Designing a minibinder against a bacterial DUF6922 domain-containing protein

Target, the DUF6922 domain-containing protein: MTETLLPESLKKYFWDCDFKHLSMKNYAFFICERILNYGDIPSLHWLFTQIDRTFLTEVIINSKNLNDKTRNYWNLILYEP

Starting binder: MSKIYEAIALGKALVKEPSEEAEKEFYEMLMEIFKEYEDDDDEEVQRKKAILTSLMFRLIEKKRELAAQ

A model of the two together, with the target as the first chain:
Amino acid sequence: MTETLLPESLKKYFWDCDFKHLSMKNYAFFICERILNYGDIPSLHWLFTQIDRTFLTEVIINSKNLNDKTRNYWNLILYEP
Amino acid sequence: MSKIYEAIALGKALVKEPSEEAEKEFYEMLMEIFKEYEDDDDEEVQRKKAILTSLMFRLIEKKRELAAQ
């Protein structure tokens, strides 16, 4: 498993924590939730390079922090054949 | 409306056969579409945006598979 530091462009989505201590090694679920809720296309593109479908599915199904718009949006994607 | 359908067609083609120049065009189209429809609550628009996002994810998956060969 490779430690991945977050691009600086993501800092705006993490206003409530110490951005420089975030990494995909330790905070992947939290980071995924935040970008799914608030991310723009470049941020989502980056996220998708860091996770696989199994992890994305687990976050969408199990997260208690996705807003209704985000959950509905991503549920449509999970059911795409 | 026609730009959304163009982007879907391009994304589908890219998932079959990725191309660096076409990927740049697809990405630019996604950014334009998502900005234009940023706050649109229409169910059909939401469905189309979800399809486009899924195509982006599938393209990244496809490229990952090719890189592992």

All structures and binding effects described here were predicted, not measured.

Trial 1 made p.Ile51Lys + p.Met56Leu + p.Arg64Lys in binder helix 3. Ile51 had grazed target Glu80, Met56 had rested on target Ile41, Leu44, His45 and Phe48, and Arg64 had hydrogen-bonded to the target backbone at Phe48 and Ile51. The predicted complex was about as stable as before, so the starting binder remained the baseline. Lys64 kept the backbone bonds, and a salt bridge from Lys51 to target Glu80 may have offset Leu56 losing target Ile41 and Leu44.

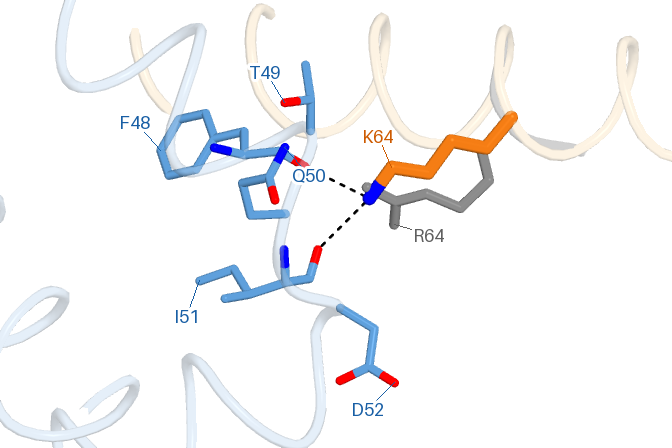
Binder p.Arg64Lys, old side chain gray and new orange, beside target Phe48, Thr49 and Ile51 in blue. In every panel, a dashed line is a polar contact in that particular model; some don't hold up in repeat predictions, and the text doesn't count them.

Trial 2 combined p.Met56Leu + p.Glu61Gln + p.Arg64Lys. Glu61, also in helix 3, had formed a salt bridge with target Arg53. This binder roughly matched the baseline in predicted binding and was set aside. Gln61 bonded to the target backbone at Phe48 and Ile51, perhaps compensating for the lost bridge.

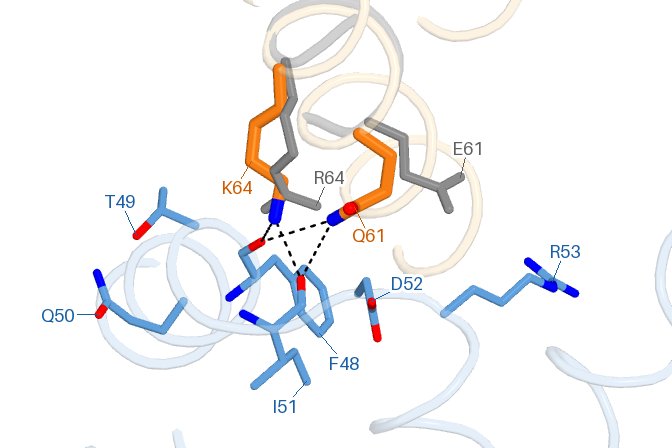
Binder p.Glu61Gln + p.Arg64Lys near target Phe48, Ile51 and Arg53.

Trial 3 introduced p.Tyr27Leu + p.Met31Asp + p.Ile51Lys. In helix 2, Tyr27 had lain against target His45, and Met31 against target Ile41. The changes strengthened predicted binding and entered the baseline. Leu27 still met target His45, which gained a hydrogen bond from binder Glu23. Asp31 only brushed the target, while Lys51 paired with target Glu80. The new polar contacts may have helped, but no change was isolated.

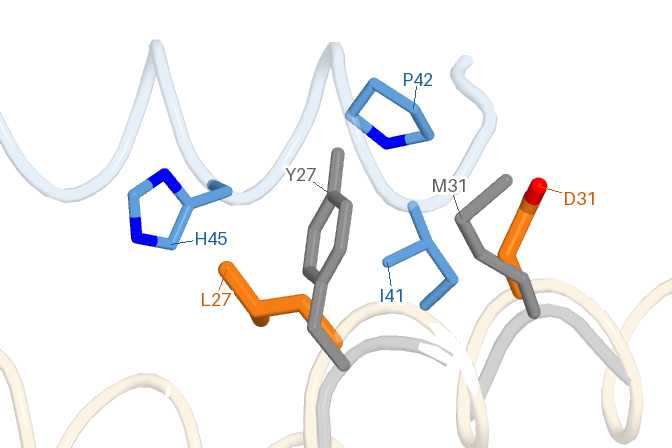
Binder p.Tyr27Leu + p.Met31Asp near target Ile41, Pro42 and His45.

Trial 4 made p.Leu27Phe + p.Asp41Glu + p.Ala50Thr. Leu27 had touched target His45, loop residue Asp41 had paired with target Lys69, and Ala50 in helix 3 had touched target Leu76. Predicted affinity sank far below the baseline. Glu41 lost the salt bridge, and binder Glu23 and Lys49 lost hydrogen bonds. Thr50 brought a hydroxyl toward target Leu76 and Ile77, possibly a poor match for their nonpolar side chains.

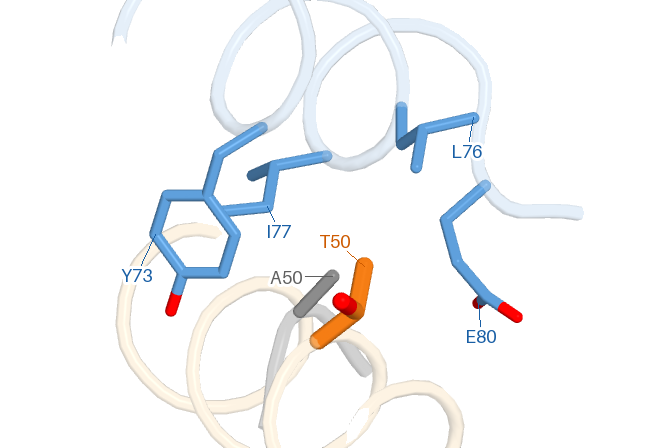
Binder p.Ala50Thr near target Tyr73, Leu76 and Ile77.

Trial 5 tested p.Lys12Glu + p.Glu32Gly + p.Gln46Ile + p.Ile60Met. Lys12 and Glu32, in helices 1 and 2, had made no lasting target contact. In helix 3, Gln46 had skimmed target Tyr73, and Ile60 had covered target His45, Phe48 and Thr49. The variant was computed to bind about as strongly as the baseline and was not kept. Met60 retained target His45 and Phe48, and the other positions stayed peripheral, probably explaining the similarity.

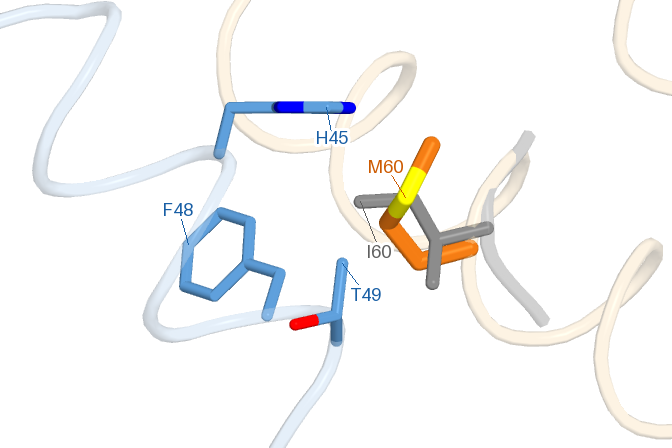
Binder p.Ile60Met near target His45, Phe48 and Thr49.

Trial 6 introduced p.Leu27Tyr + p.Ser54Lys + p.Phe57Tyr + p.Glu61Trp. In helix 3, Ser54 had touched target Glu80, and Phe57 had nestled among target Phe48, Asp52, Arg53 and Leu56. This set stood far below the baseline in predicted binding. Trp61 took over the former partners of Phe57, Lys54 approached the like-charged target Arg53, and binder Lys51 lost its salt bridge. Crowding and repulsion were plausible causes.

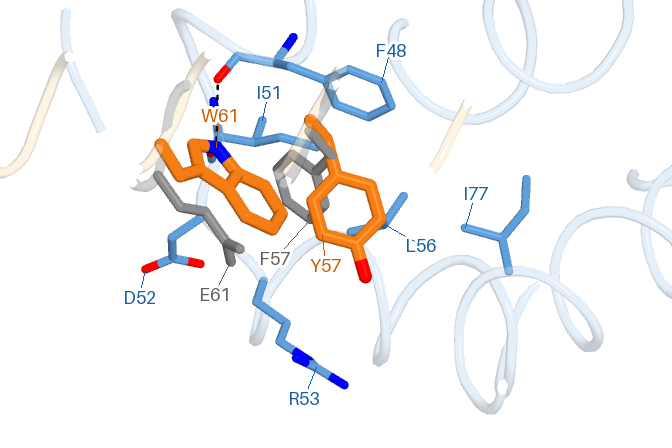
Binder p.Phe57Tyr + p.Glu61Trp near target Phe48, Arg53, Leu56 and Ile77.

Trial 7 paired p.Leu27Phe + p.Glu61Gln, at positions that had contacted target His45 and Arg53, respectively. The modelled complex was about as stable as before, and the baseline stayed. Phe27 kept its partner, and Gln61 bonded to the backbone of target Phe48. Binder Glu23 lost its hydrogen bond, suggesting that this loss alone did not explain trial 4.

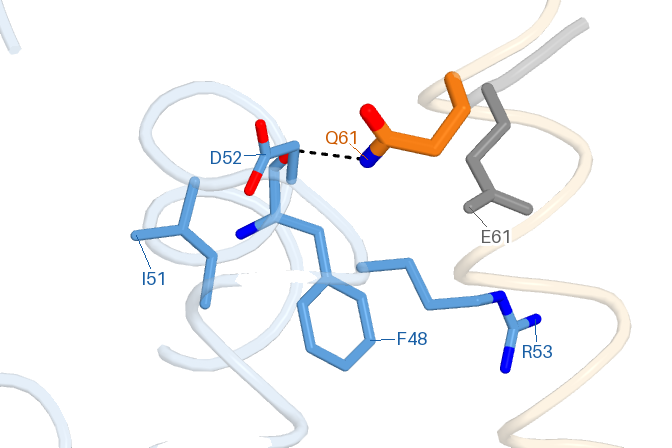
Binder p.Glu61Gln near target Phe48 and Arg53.

Trial 8 made p.Leu27Ala + p.Lys49Ile + p.Lys51Arg + p.Arg58Ile. In helix 3, the Lys49 backbone had bonded to target Tyr73, Lys51 had paired with target Glu80, and Arg58 had grazed target Arg53, Glu80 and Pro81. This binder was predicted to underperform the baseline greatly. Ile49 kept the backbone bond, but Ala27 lost target His45, Arg51 formed no salt bridge, and binder Asp31 neared the similarly negative target Asp40. Each of these last three could have hurt.

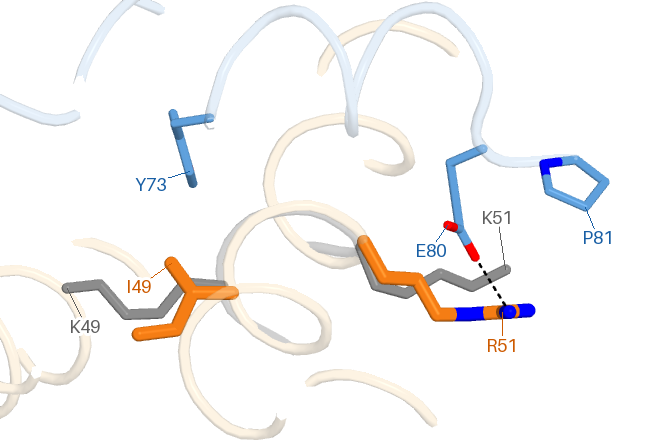
Binder p.Lys49Ile + p.Lys51Arg near target Tyr73 and Glu80.

Trial 9 tested p.Asp41Glu + p.Thr53Trp + p.Phe57Tyr. Thr53, in helix 3, had fitted against target Phe48, Trp74 and Ile77 and hydrogen-bonded to target Tyr73. The changes sharply weakened predicted binding. Trp53 reached target Ile41 and Leu44 but lost target Phe48 and the hydrogen bond, suggesting excess bulk. Glu41 again lacked the bridge to target Lys69, and Tyr57 bonded to the backbone of target Arg53, so the cause remained uncertain.

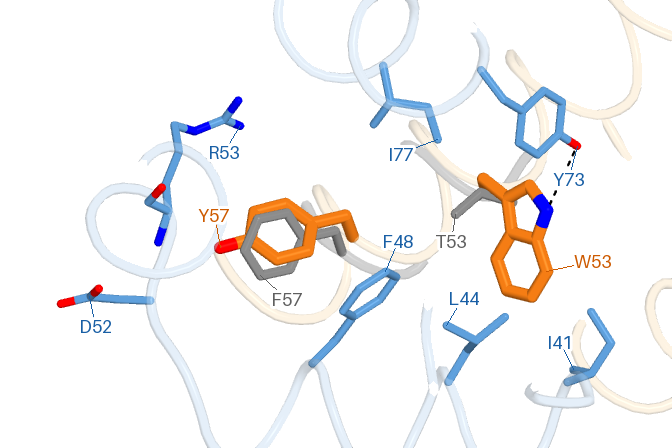
Binder p.Thr53Trp + p.Phe57Tyr near target Phe48, Arg53, Tyr73 and Ile77.

Trial 10 introduced p.Glu23Asp + p.Asp31Val + p.Met56Asp + p.Arg58Phe. Glu23, in helix 2, had bonded to target His45, and Met56 had spanned target Leu44, His45 and Phe48. Expected affinity fell far below the baseline. Val31 settled against target Ile41 and Pro42, but Asp23 lost its bond and Asp56 kept only target His45. Placing a charge on a largely hydrophobic patch was probably costly.

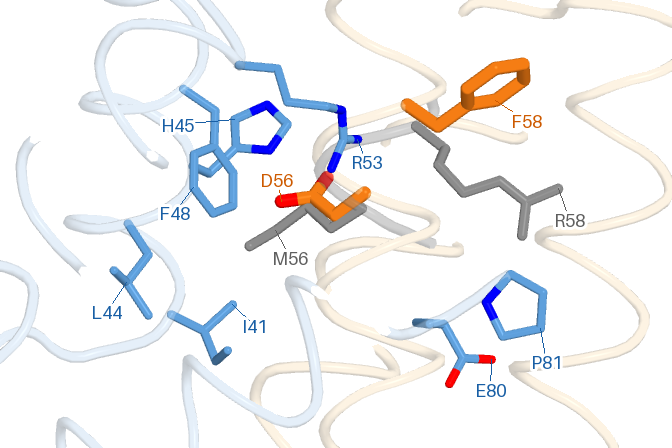
Binder p.Met56Asp + p.Arg58Phe near target Leu44, His45, Phe48 and Arg53.

Trial 11 made p.Glu17Asn + p.Val45Met + p.Gln46Ile + p.Ile60Met, repeating two changes from trial 5. Neither Glu17, in a loop, nor Val45, in helix 3, had touched the target consistently. The variant was predicted to bind more strongly and became the baseline. Asn17 and Met45 found no lasting partners, and Ile46 and Met60 behaved as in trial 5, so the contacts did not explain the gain.

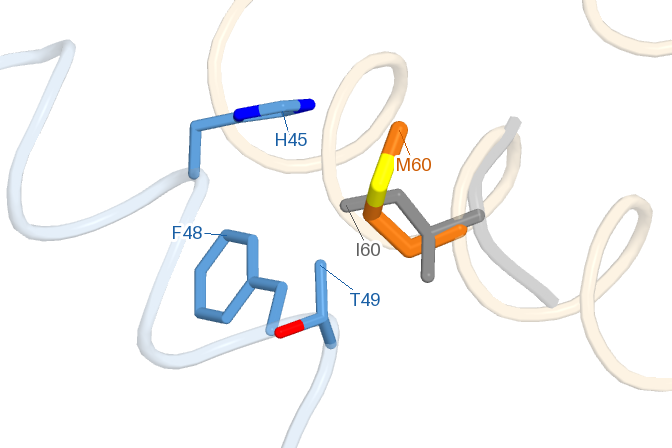
Binder p.Ile60Met beside target His45, Phe48 and Thr49.

Trial 12 tested p.Ser54Gln + p.Met60Leu + p.Glu61Asp. Ser54 had met target Glu80, Met60 target His45 and Phe48, and Glu61 target Arg53. This set stood below the baseline in predicted binding. Gln54 gained backbone bonds and Leu60 added target Thr49, but binder Asp61 and Lys51 lacked the earlier salt bridges. A new bridge from binder Arg47 to target Glu80 apparently did not compensate.

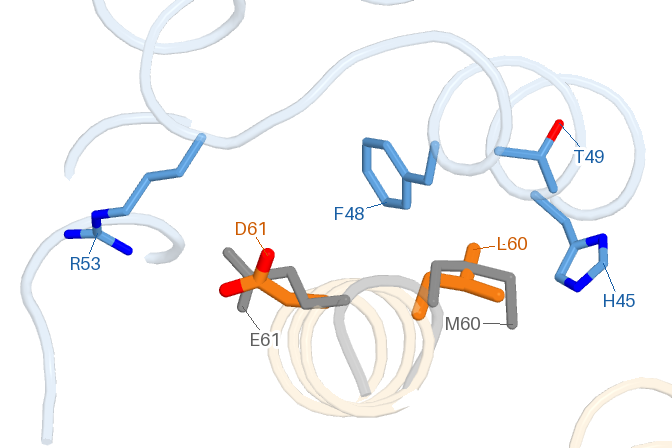
Binder p.Met60Leu + p.Glu61Asp near target His45, Phe48 and Arg53.

Trial 13 introduced p.Ala50Met + p.Thr53Gln + p.Ser54Arg + p.Glu61Asp, along the helix 3 face that had met target Phe48, Arg53, Leu76, Ile77 and Glu80. The predicted complex was far less stable than the baseline. Met50 and Arg54 added contacts, but Gln53 lost target Phe48 and Ile77, and the bridges from binder positions 51 and 61 disappeared. Three neighboring larger side chains may have disturbed the fit.

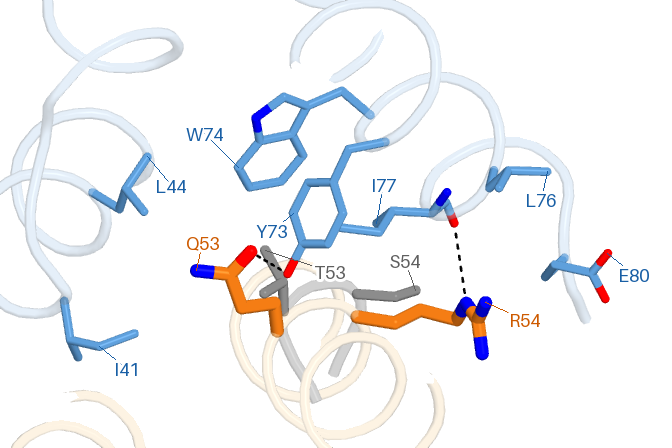
Binder p.Thr53Gln + p.Ser54Arg near target Tyr73, Trp74, Ile77 and Glu80.

Trial 14 paired p.Leu27Trp + p.Arg58Lys. Leu27 had leaned on target His45, and Arg58 had brushed target Arg53. This binder underperformed the baseline in predicted binding. Trp27 added target Ile41 and Lys58 bonded to the backbone of target Pro81, but binder Glu23 and Met56 both lost target His45. The large indole ring may have displaced them.

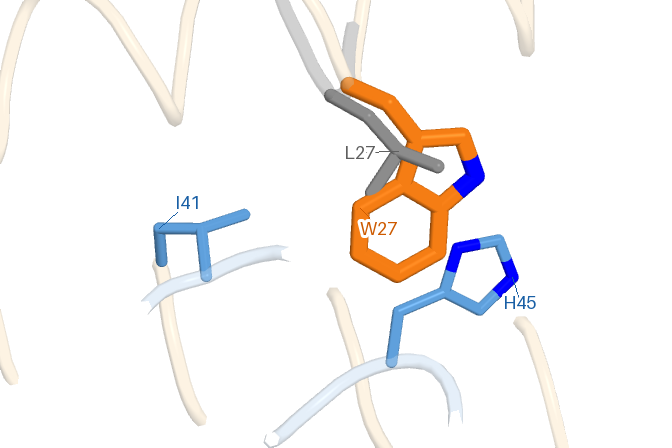
Binder p.Leu27Trp near target Ile41 and His45.

Trial 15 made p.Asp41Ile + p.Ile46Thr + p.Lys51Asp + p.Phe57Ala. Asp41 and Lys51 had paired with target Lys69 and Glu80, Ile46 had been peripheral, and Phe57 had covered target Phe48, Asp52, Arg53 and Leu56. The changes greatly weakened computed binding. Ala57 reached only target Phe48, and both bridges vanished along with that of binder Glu61. Lost packing and lost charge pairing probably both mattered.

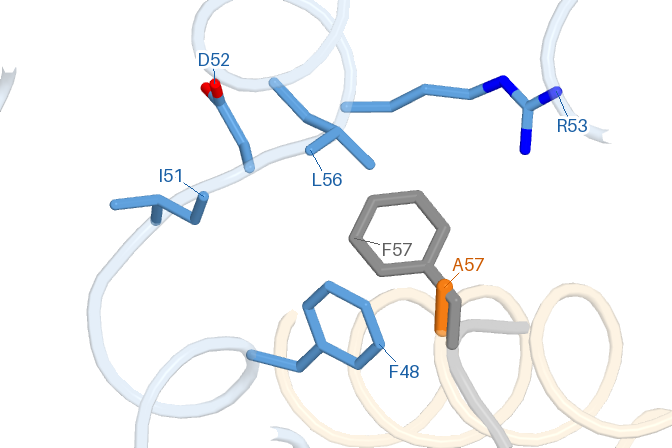
Binder p.Phe57Ala near target Phe48, Arg53 and Leu56.

Trial 16 tested p.Ala50Ile + p.Arg64Lys. Ala50 had touched only target Leu76, and Arg64 had bonded to the target backbone. Predicted affinity rose above the baseline, and both changes were kept. Ile50 spread across target Tyr73, Leu76, Ile77 and Glu80, while Lys64 kept its bonds and added target Thr49. Binder Thr53 lost its hydrogen bond. Since Lys64 had appeared in two neutral sets, hydrophobic packing by Ile50 was the likelier cause, though it was not isolated.

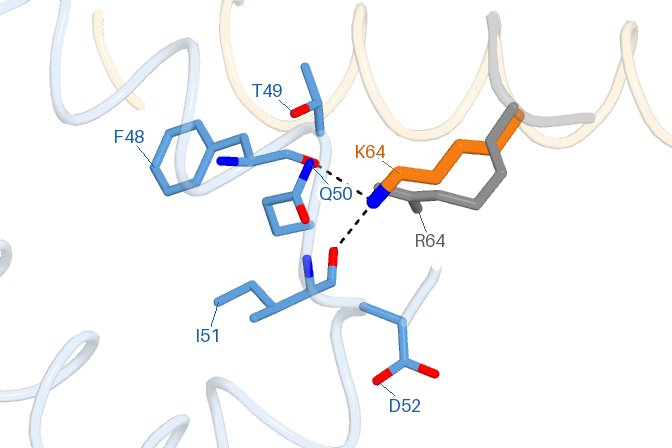
Binder p.Arg64Lys near target Phe48, Thr49 and Ile51.

The best design carried the changes from trials 3, 11 and 16 and was predicted to bind far better than the start, with a confidently modelled interface.

Final binder: MSKIYEAIALGKALVKNPSEEAEKEFLEMLDEIFKEYEDDDDEEMIRKKIKLTSLMFRLMEKKKELAAQ

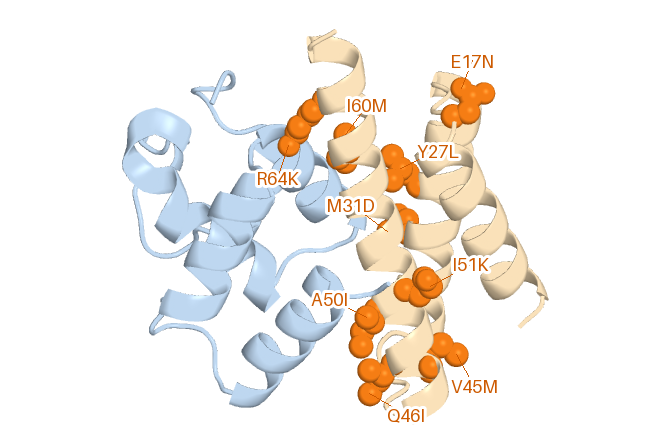
The final complex, with the target pale blue, the binder pale orange and side chains differing from the start as orange spheres.

The predictions favored a nonpolar face on binder helix 3: isoleucine at 50 against target Leu76 and Ile77, with compact threonine at 53, methionine at 56 and 60, and phenylalanine at 57 around target Phe48. From helix 2, binder Leu27 covered target His45, while binder Leu30 and Phe34 covered target Ile41. Around this core, they favored binder Lys51 opposite target Glu80, binder Glu61 opposite target Arg53 (glutamine was tolerated), and lysine or arginine at 64 to reach the target backbone. Judging from combined changes, the predictions argued against alanine or tryptophan at binder position 27, larger residues at 53 and 54, aspartate at 56 or 61, and replacing binder Asp41, Lys51 or Phe57.